# Recognition of a DUF4276 family protein by a helical minibinder

The target is a DUF4276 family protein from Rhodospirillaceae: MPVSIDVLLEEPSAKAALDQFLPRLLPSHVDVRCLTFQGKPDLLKQLPDRLRGYRERLRHESLWIVVLIDRDKDDCRGLKHRLEEMARTAGLSTKSAPDPTGDFVVVNRIAVEELEAWFLGDEAALIAAYPRLRPGVTRTRKIRDPDAVQGAAEALHRILQRAGYYKNLHMPKGDVARDVGAHLSLLPGHNRSPSFQTFVAGVMALADRLPNQDATT

The starting binder has 94 residues: NLEFLEEMLKKFAERILKSLSDKVAKKALDFLERVLKFVEEEDASEEVLEQVDIYLEIFVYLVKRASRKGKPIDDKILEEFFEVLKDYVTENNQ

Predicted structure:
Amino acid sequence: MPVSIDVLLEEPSAKAALDQFLPRLLPSHVDVRCLTFQGKPDLLKQLPDRLRGYRERLRHESLWIVVLIDRDKDDCRGLKHRLEEMARTAGLSTKSAPDPTGDFVVVNRIAVEELEAWFLGDEAALIAAYPRLRPGVTRTRKIRDPDAVQGAAEALHRILQRAGYYKNLHMPKGDVARDVGAHLSLLPGHNRSPSFQTFVAGVMALADRLPNQDATT
Amino acid sequence: NLEFLEEMLKKFAERILKSLSDKVAKKALDFLERVLKFVEEEDASEEVLEQVDIYLEIFVYLVKRASRKGKPIDDKILEEFFEVLKDYVTENNQ
Repeated sequence: MPVSIDVLLEEPSAKAALDQFLPRLLPSHVDVRCLTFQGKPDLLKQLPDRLRGYRERLRHESLWIVVLIDRDKDDCRGLKHRLEEMARTAGLSTKSAPDPTGDFVVVNRIAVEELEAWFLGDEAALIAAYPRLRPGVTRTRKIRDPDAVQGAAEALHRILQRAGYYKNLHMPKGDVARDVGAHLSLLPGHNRSPSFQTFVAGVMALADRLPNQDATT
Repeated sequence: NLEFLEEMLKKFAERILKSLSDKVAKKALDFLERVLKFVEEEDASEEVLEQVDIYLEIFVYLVKRASRKGKPIDDKILEEFFEVLKDYVTENNQ
């Protein structure tokens, strides 16, 4: 039976990054599928129906679900609670509210303001993708905690522009996400973003519960 | 926060002992004890301890993954991880 993970995302740039990163984090026999929506309101609107659909599929499939949304300006605890209630209403257990045996099929995660904060947190990945960047470009007072940066995408754009990239252009979020995502580190200390670490830990918790298929692959 | 530390120790020690060979488990447990002693000595806040819990979850996963591939725990990686954790705790324990 194939093992799959559906990752539900607000936008294409998140998919561009995670399509590069998640295969490095997960076992090779796992089929990872990143699905995008037309922003947070669209994702939240469709999520209850999708979760009910997943509950039916789980009768016959080995499937796990990751929901990742940006906090933007929302109350983080309130937003997480909404996601948890949607899963509970659909009859699905989550990492935060597992079933009585300790199992779960859904991981709900809130990135802080913008996903680009994750890129600011991994300077080595930035330099690997953009070799003109010098060490220390993300080690300023403003970016000390990447998750606290307001306007992380704009901050990243300015860093790239100072190094000669994308001058007089809008930042191509998808290309940047793909190129940096290819280099994001699995090691906890290499990314200063707490929300990235929380996301990675959640996916790793799923990976520990996946069926082992080594003998069949 | 002694309660939190005791629960963290119990949780991660049980995972390490159940999942890893005696040799690898000993090294992972030594590292776990080093981390927990440090955060106790720093009198880390509950918020900081919650993040340390996340770092330790990632640590245990990576050790298990390396062990399944027959690889020993790399001392250089352990020291890099400890230094990052130490920097996090000292910068955020206010």

The site on the target combines helical residues (Arg24, Leu25, Pro194, Gln197, Thr198, Val200, Ala201, Met204, Ala207 and Asp208) with loop residues (Leu26, Pro27, Arg144 and Leu186 to His190). The binder faces it with helices 3 and 4.

All structures and binding effects here are model predictions, not experimental findings. Every mutation is made in the binder, and each design is compared with the incumbent, the best design up to that point.

## 1. Gln51 to Ala

Gln51, in helix 3, rests against target Pro194. Replacing it with alanine is expected to hurt badly, and the complex has no reliable pose. Alanine may lack the reach and polar groups that suit this edge of the site.

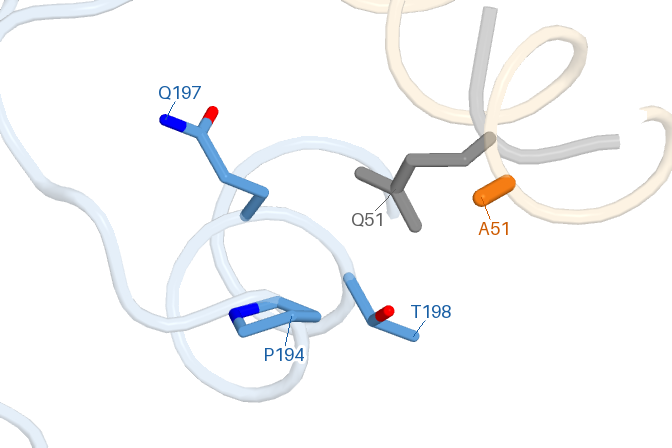
Gln51 to Ala beside target Pro194, Gln197 and Thr198, with the old side chain gray, the new one orange and target residues blue. The close-ups each come from a single predicted structure, whose polar contacts are dashed; the text follows the consensus of the predictions, so the two can differ.

## 2. Lys64 to Asn

Lys64, in helix 3, forms a salt bridge with target Asp208. With asparagine here, predicted affinity increases, and this design becomes the incumbent. Asn64 makes no lasting target contact, but binder Tyr61 now lies against Asp208. An exposed salt bridge often contributes little, and removing the long lysine may let the tyrosine settle.

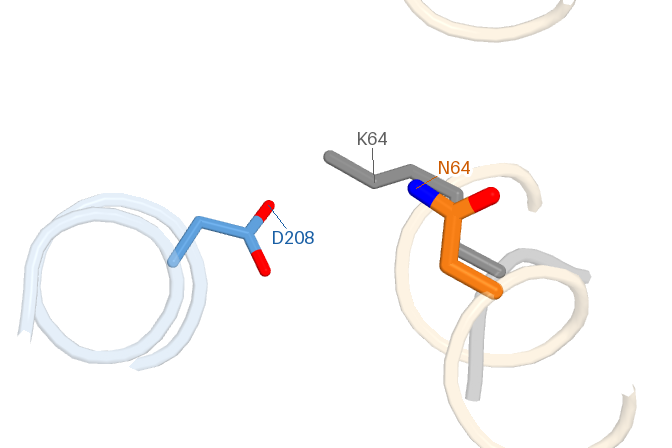
Lys64 to Asn near target Asp208.

## 3. Arg65 to Phe

Arg65, in helix 3, hydrogen-bonds to the backbone of target Arg24 and Leu25. Predicted affinity decreases sharply with phenylalanine, so the incumbent stands. The ring cannot make those bonds, but without a dependable pose it is unclear whether that is the cause.

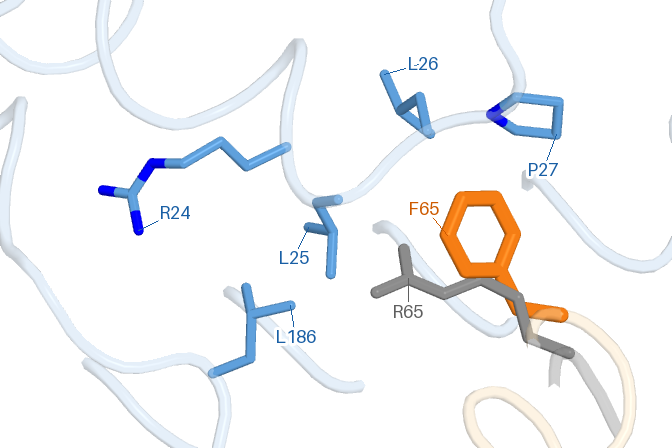
Arg65 to Phe beside target Arg24, Leu25, Leu26 and Pro27.

## 4. Ile58 to Arg

Ile58, midway along helix 3, nestles among target Pro188, Gln197, Val200, Ala201 and Met204. Arginine is expected to hurt severely, and no convincing complex emerges. A long, charged side chain is probably hard to accommodate in this largely nonpolar hollow.

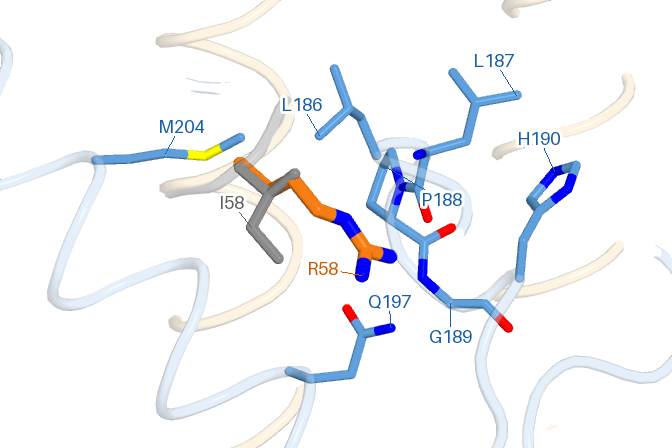
Ile58 to Arg, laid onto the earlier design's pose, near target Pro188, Gln197 and Met204.

## 5. Arg15 to Leu and Tyr61 to Phe

In the incumbent, Arg15 of helix 1 forms a salt bridge with target Asp208. Tyr61 of helix 3 hydrogen-bonds to the backbone of target Leu25 and lies against Met204, Ala207 and Asp208. With both mutated, predicted affinity decreases.

Phe61 keeps the packing but loses the hydrogen bond, and Leu15 has no stable target contact. Gains elsewhere, including a salt bridge from binder Glu57 to target Lys95, do not compensate. Either lost polar interaction could be responsible.

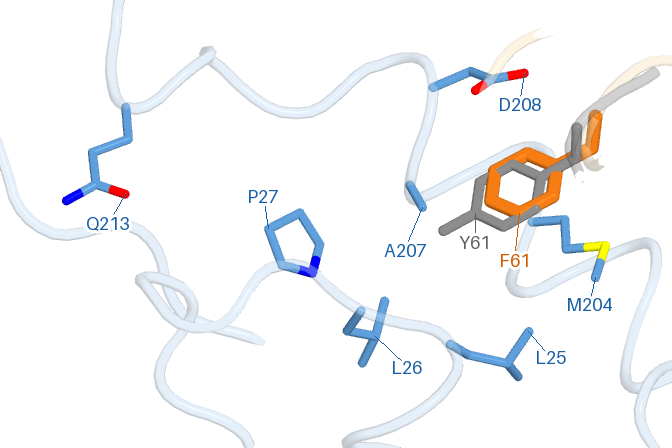
Tyr61 to Phe among target Leu25, Met204, Ala207 and Asp208.

## 6. Tyr61 to Met

Here Tyr61 alone changes, with its bond to target Leu25 and its packing around Met204 at stake. The mutation is expected to hurt greatly. Met61 touches target Met204 and Ala205, and the binder shifts: its Arg15 loses Asp208, its Ile58 loses Met204 and its Arg65 loses Arg24. The rigid, hydroxyl-tipped ring appears to position the whole interface.

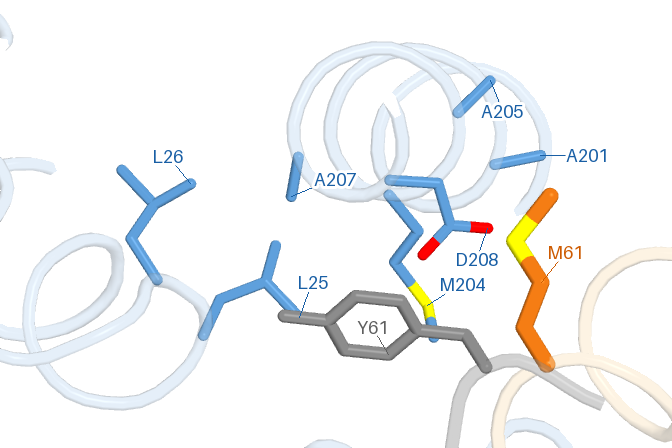
Tyr61 to Met near target Leu25, Met204, Ala205 and Asp208.

## 7. Tyr55 to His and Val84 to Thr

Tyr55 of helix 3 touches target Gly189 and Gln197, while Val84 of helix 4 also meets Gly189. Predicted affinity decreases steeply for the pair, and the binder cannot be placed with confidence. Histidine may cover the target loop less well than tyrosine, but the effects of the two mutations cannot be separated.

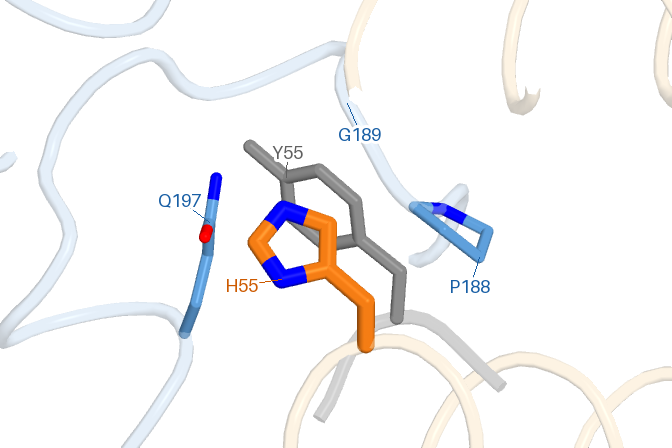
Tyr55 to His beside target Pro188, Gly189 and Gln197.

## 8. Phe81 to Tyr

Phe81, in helix 4, sits against target Pro188. Adding a hydroxyl is expected to hurt considerably, and leaves no trustworthy pose. The longer side chain may crowd this spot or bury a polar group without a partner.

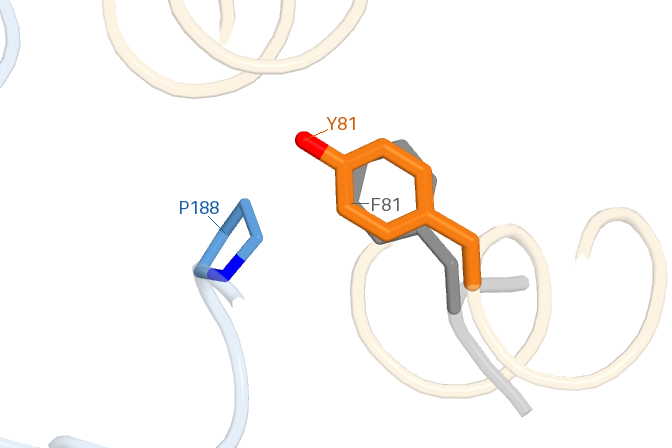
Phe81 to Tyr next to target Pro188.

## 9. Ile54 to Met

Ile54, in helix 3, contacts target Gln197 and Thr198. Methionine brings a large decrease in predicted affinity, with no well-defined complex. A compact, branched side chain may fit the target helix better than a long, flexible one.

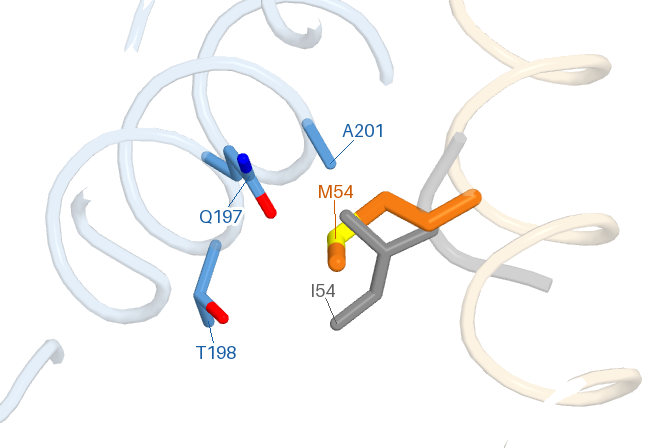
Ile54 to Met near target Gln197, Thr198 and Ala201.

## 10. Val84 to Asn

Val84 touches target Gly189, and this time it is mutated alone. Asparagine is expected to help, and the design takes over as incumbent, retaining Asn64. Asn84 keeps the Gly189 contact, while target Leu187 is now touched by binder Glu80 instead of Leu62. A small amide plausibly suits the exposed backbone of this loop, though the contacts alone do not explain the gain.

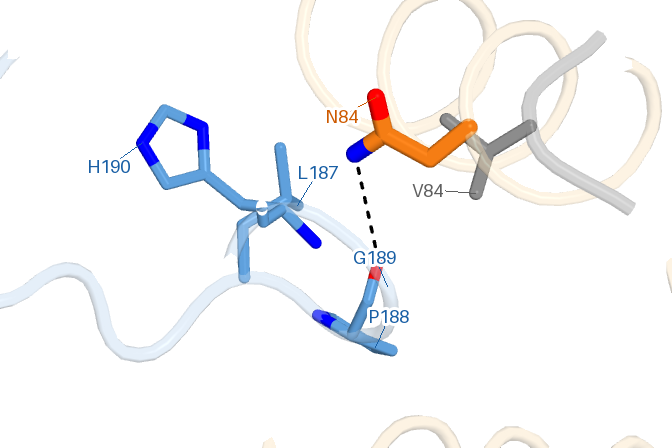
Val84 to Asn beside the target loop from Leu187 to His190.

## 11. Phe81 to Tyr and Asn84 to Arg

These helix 4 residues meet target Pro188 and Gly189, respectively. Mutating both causes predicted affinity to decrease sharply. Tyr81 stays on Pro188 and Arg84 reaches Gly189 and His190, but binder Tyr55, Leu62 and Glu80 each lose a contact with that loop. Added bulk may disturb the fit. Since Tyr81 is unfavorable alone, arginine's share is uncertain.

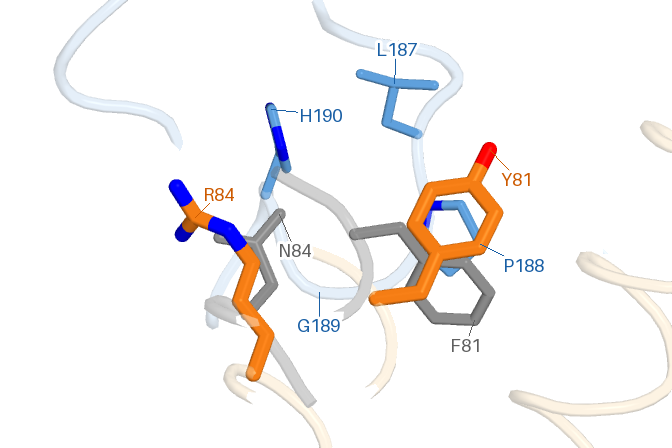
Asn84 to Arg and Phe81 to Tyr along target Leu187, Pro188, Gly189 and His190.

## 12. Leu62 to Gln and Phe81 to Leu

Leu62, in helix 3, touches target Leu186, Pro188 and Met204, and Phe81 also rests on Pro188. Together the mutations are expected to hurt substantially. Gln62 hydrogen-bonds to the Leu186 backbone and keeps Met204 but leaves Pro188, which Leu81 still touches. Binder Glu80 loses target Leu187. The new bond may not repay the lost nonpolar packing, although either mutation could be at fault.

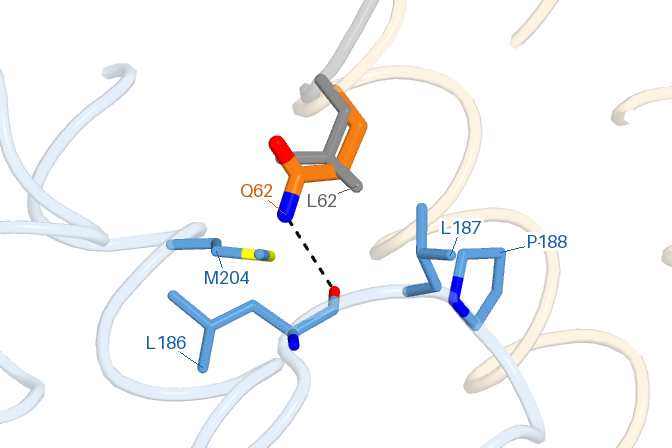
Leu62 to Gln among target Leu186, Leu187, Pro188 and Met204.

## 13. Ile58 to Val

Ile58 fills the hollow between target Pro188 and the helix running from Gln197 to Met204. Valine is only one carbon smaller, yet predicted affinity decreases greatly and the pose becomes unreliable. The hollow seems to need the full reach of isoleucine.

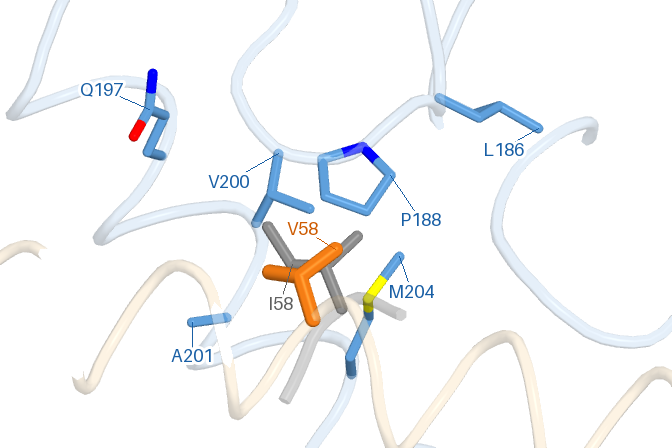
Ile58 to Val among target Pro188, Gln197, Val200, Ala201 and Met204.

## 14. Ile54 to His

In the present incumbent, Ile54 touches target Gln197. Histidine is expected to hurt, so isoleucine stays. His54 lies against target Thr198 and Ala201 instead, and binder Gln51 gains hydrogen bonds to Thr198 and the Pro194 backbone, while Glu80 loses target Leu187. As with methionine, the cost may come from losing a compact, branched shape, which the added bonds do not offset.

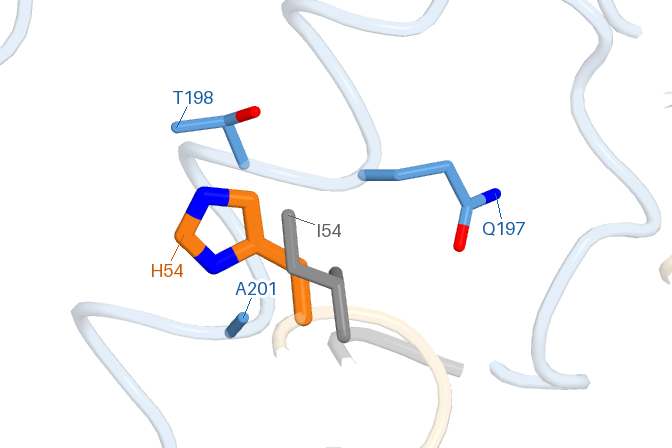
Ile54 to His near target Gln197, Thr198 and Ala201.

## 15. Ile58 to Leu

This mutation preserves the volume that Ile58 presents to target Pro188, Gln197, Val200, Ala201 and Met204, but moves the branch point. The decrease in predicted affinity is large. Leu58 keeps these neighbors except Gln197, which now hydrogen-bonds to binder Gln51. Binder Leu62 and Glu80 lose target Leu186 and Leu187, respectively. Taken with arginine and valine, this suggests that the hollow selects for shape as well as size and hydrophobicity.

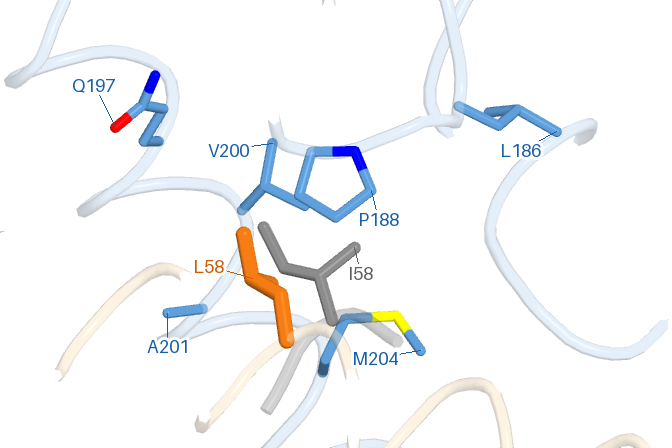
Ile58 to Leu among target Pro188, Gln197, Val200, Ala201 and Met204.

## 16. Glu80 to Leu

Glu80, in helix 4, lies against target Leu187. Leucine is expected to hurt badly. Leu80 finds no lasting partner, and binder Leu62 loses target Leu186 while Arg65 loses its bond to target Arg24. The position is probably exposed enough to prefer a polar residue, though the contacts hardly account for so large an effect.

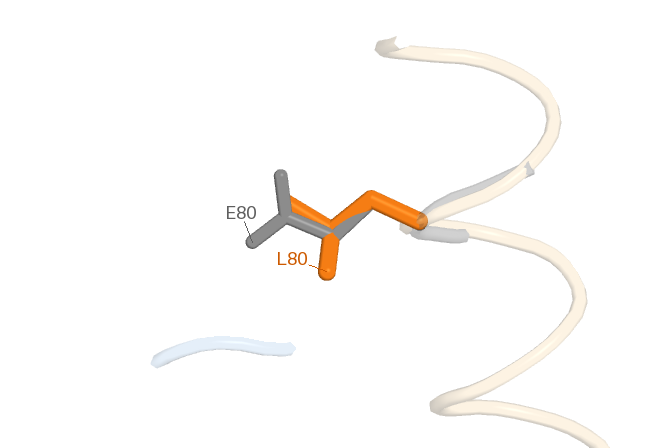
Glu80 to Leu, with the old binder laid onto the new pose and no target residue close enough to draw.

## 17. Arg65 to Phe and Phe81 to Thr

Arg65 bonds to the backbone of target Arg24 and Leu25, and Phe81 rests on target Pro188. With both mutated, predicted affinity increases, giving a new incumbent that also carries Asn64 and Asn84.

Phe65 lies across target Leu25, Leu26 and Pro27, and Thr81 keeps the Pro188 contact. Binder Gln51 touches target Pro194, while binder Tyr55, Leu62 and Glu80 each give up a contact. Phe65 is strongly unfavorable in design 3, so its value evidently depends on context. The smaller Thr81 may let the binder settle with the ring on this nonpolar patch, but Asn84 is also new since then, and no single mutation can take the credit.

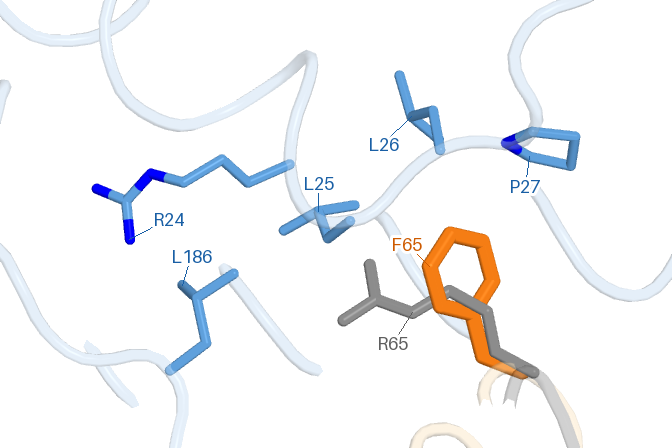
Arg65 to Phe beside target Arg24, Leu25, Leu26 and Pro27.

## 18. Tyr61 to Leu

Tyr61 now both hydrogen-bonds to and rests on target Leu25, and touches Met204, Ala207 and Asp208. Leucine is expected to hurt severely. Leu61 meets target Met204, Ala205 and Asp208 but no longer reaches Leu25. Binder Arg68 replaces Arg15 as the salt-bridge partner of Asp208, and binder Ile58 and Tyr55 lose target Met204 and Pro188, respectively. As with methionine, an aliphatic side chain seems unable to span the site and hold the neighboring contacts in place.

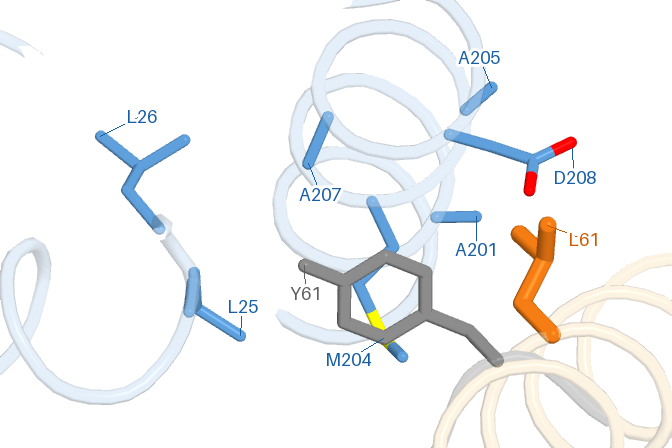
Tyr61 to Leu near target Leu25, Met204, Ala205 and Asp208.

## What the predictions favor

The best design is design 17: NLEFLEEMLKKFAERILKSLSDKVAKKALDFLERVLKFVEEEDASEEVLEQVDIYLEIFVYLVNFASRKGKPIDDKILEETFENLKDYVTENNQ

It carries Lys64 to Asn, Arg65 to Phe, Phe81 to Thr and Val84 to Asn. Its interface is modelled with confidence, and its predicted affinity is much higher than that of the starting binder.

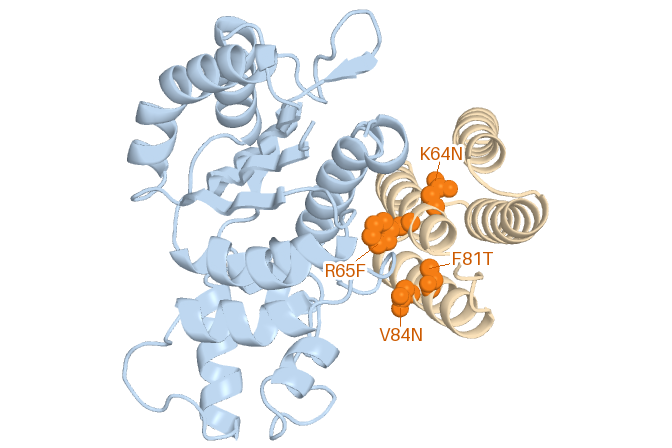
The final complex, with the target pale blue, the binder pale orange and side chains that differ from the start as orange spheres.

The predictions favor an interface built on binder helix 3. At its center, Ile58 fills the hollow among target Pro188, Val200, Ala201 and Met204, and Tyr61 spans from Met204 to the Leu25 backbone. Around them, the preference is for Gln51 at target Pro194 and branched Ile54 at Gln197 and Thr198. Binder Tyr55 and Leu62, both on target Pro188, and Arg15, paired with target Asp208, are sensible to keep, though each is tested only alongside another mutation.

At the margins, the models prefer asparagine to lysine at binder position 64, and glutamate to leucine at 80. Asn84 suits the target loop, and in the final complex it hydrogen-bonds to the Pro188 backbone. Phe65 over target Leu25 to Pro27 is favored in the company of Thr81 and Asn84.

The changes to avoid are even conservative substitutions at binder position 58, aliphatic residues at 61, methionine or histidine at 54, alanine at 51 and tyrosine at 81. For this target, the predictions reward close fit at the center more consistently than added hydrogen bonds or salt bridges.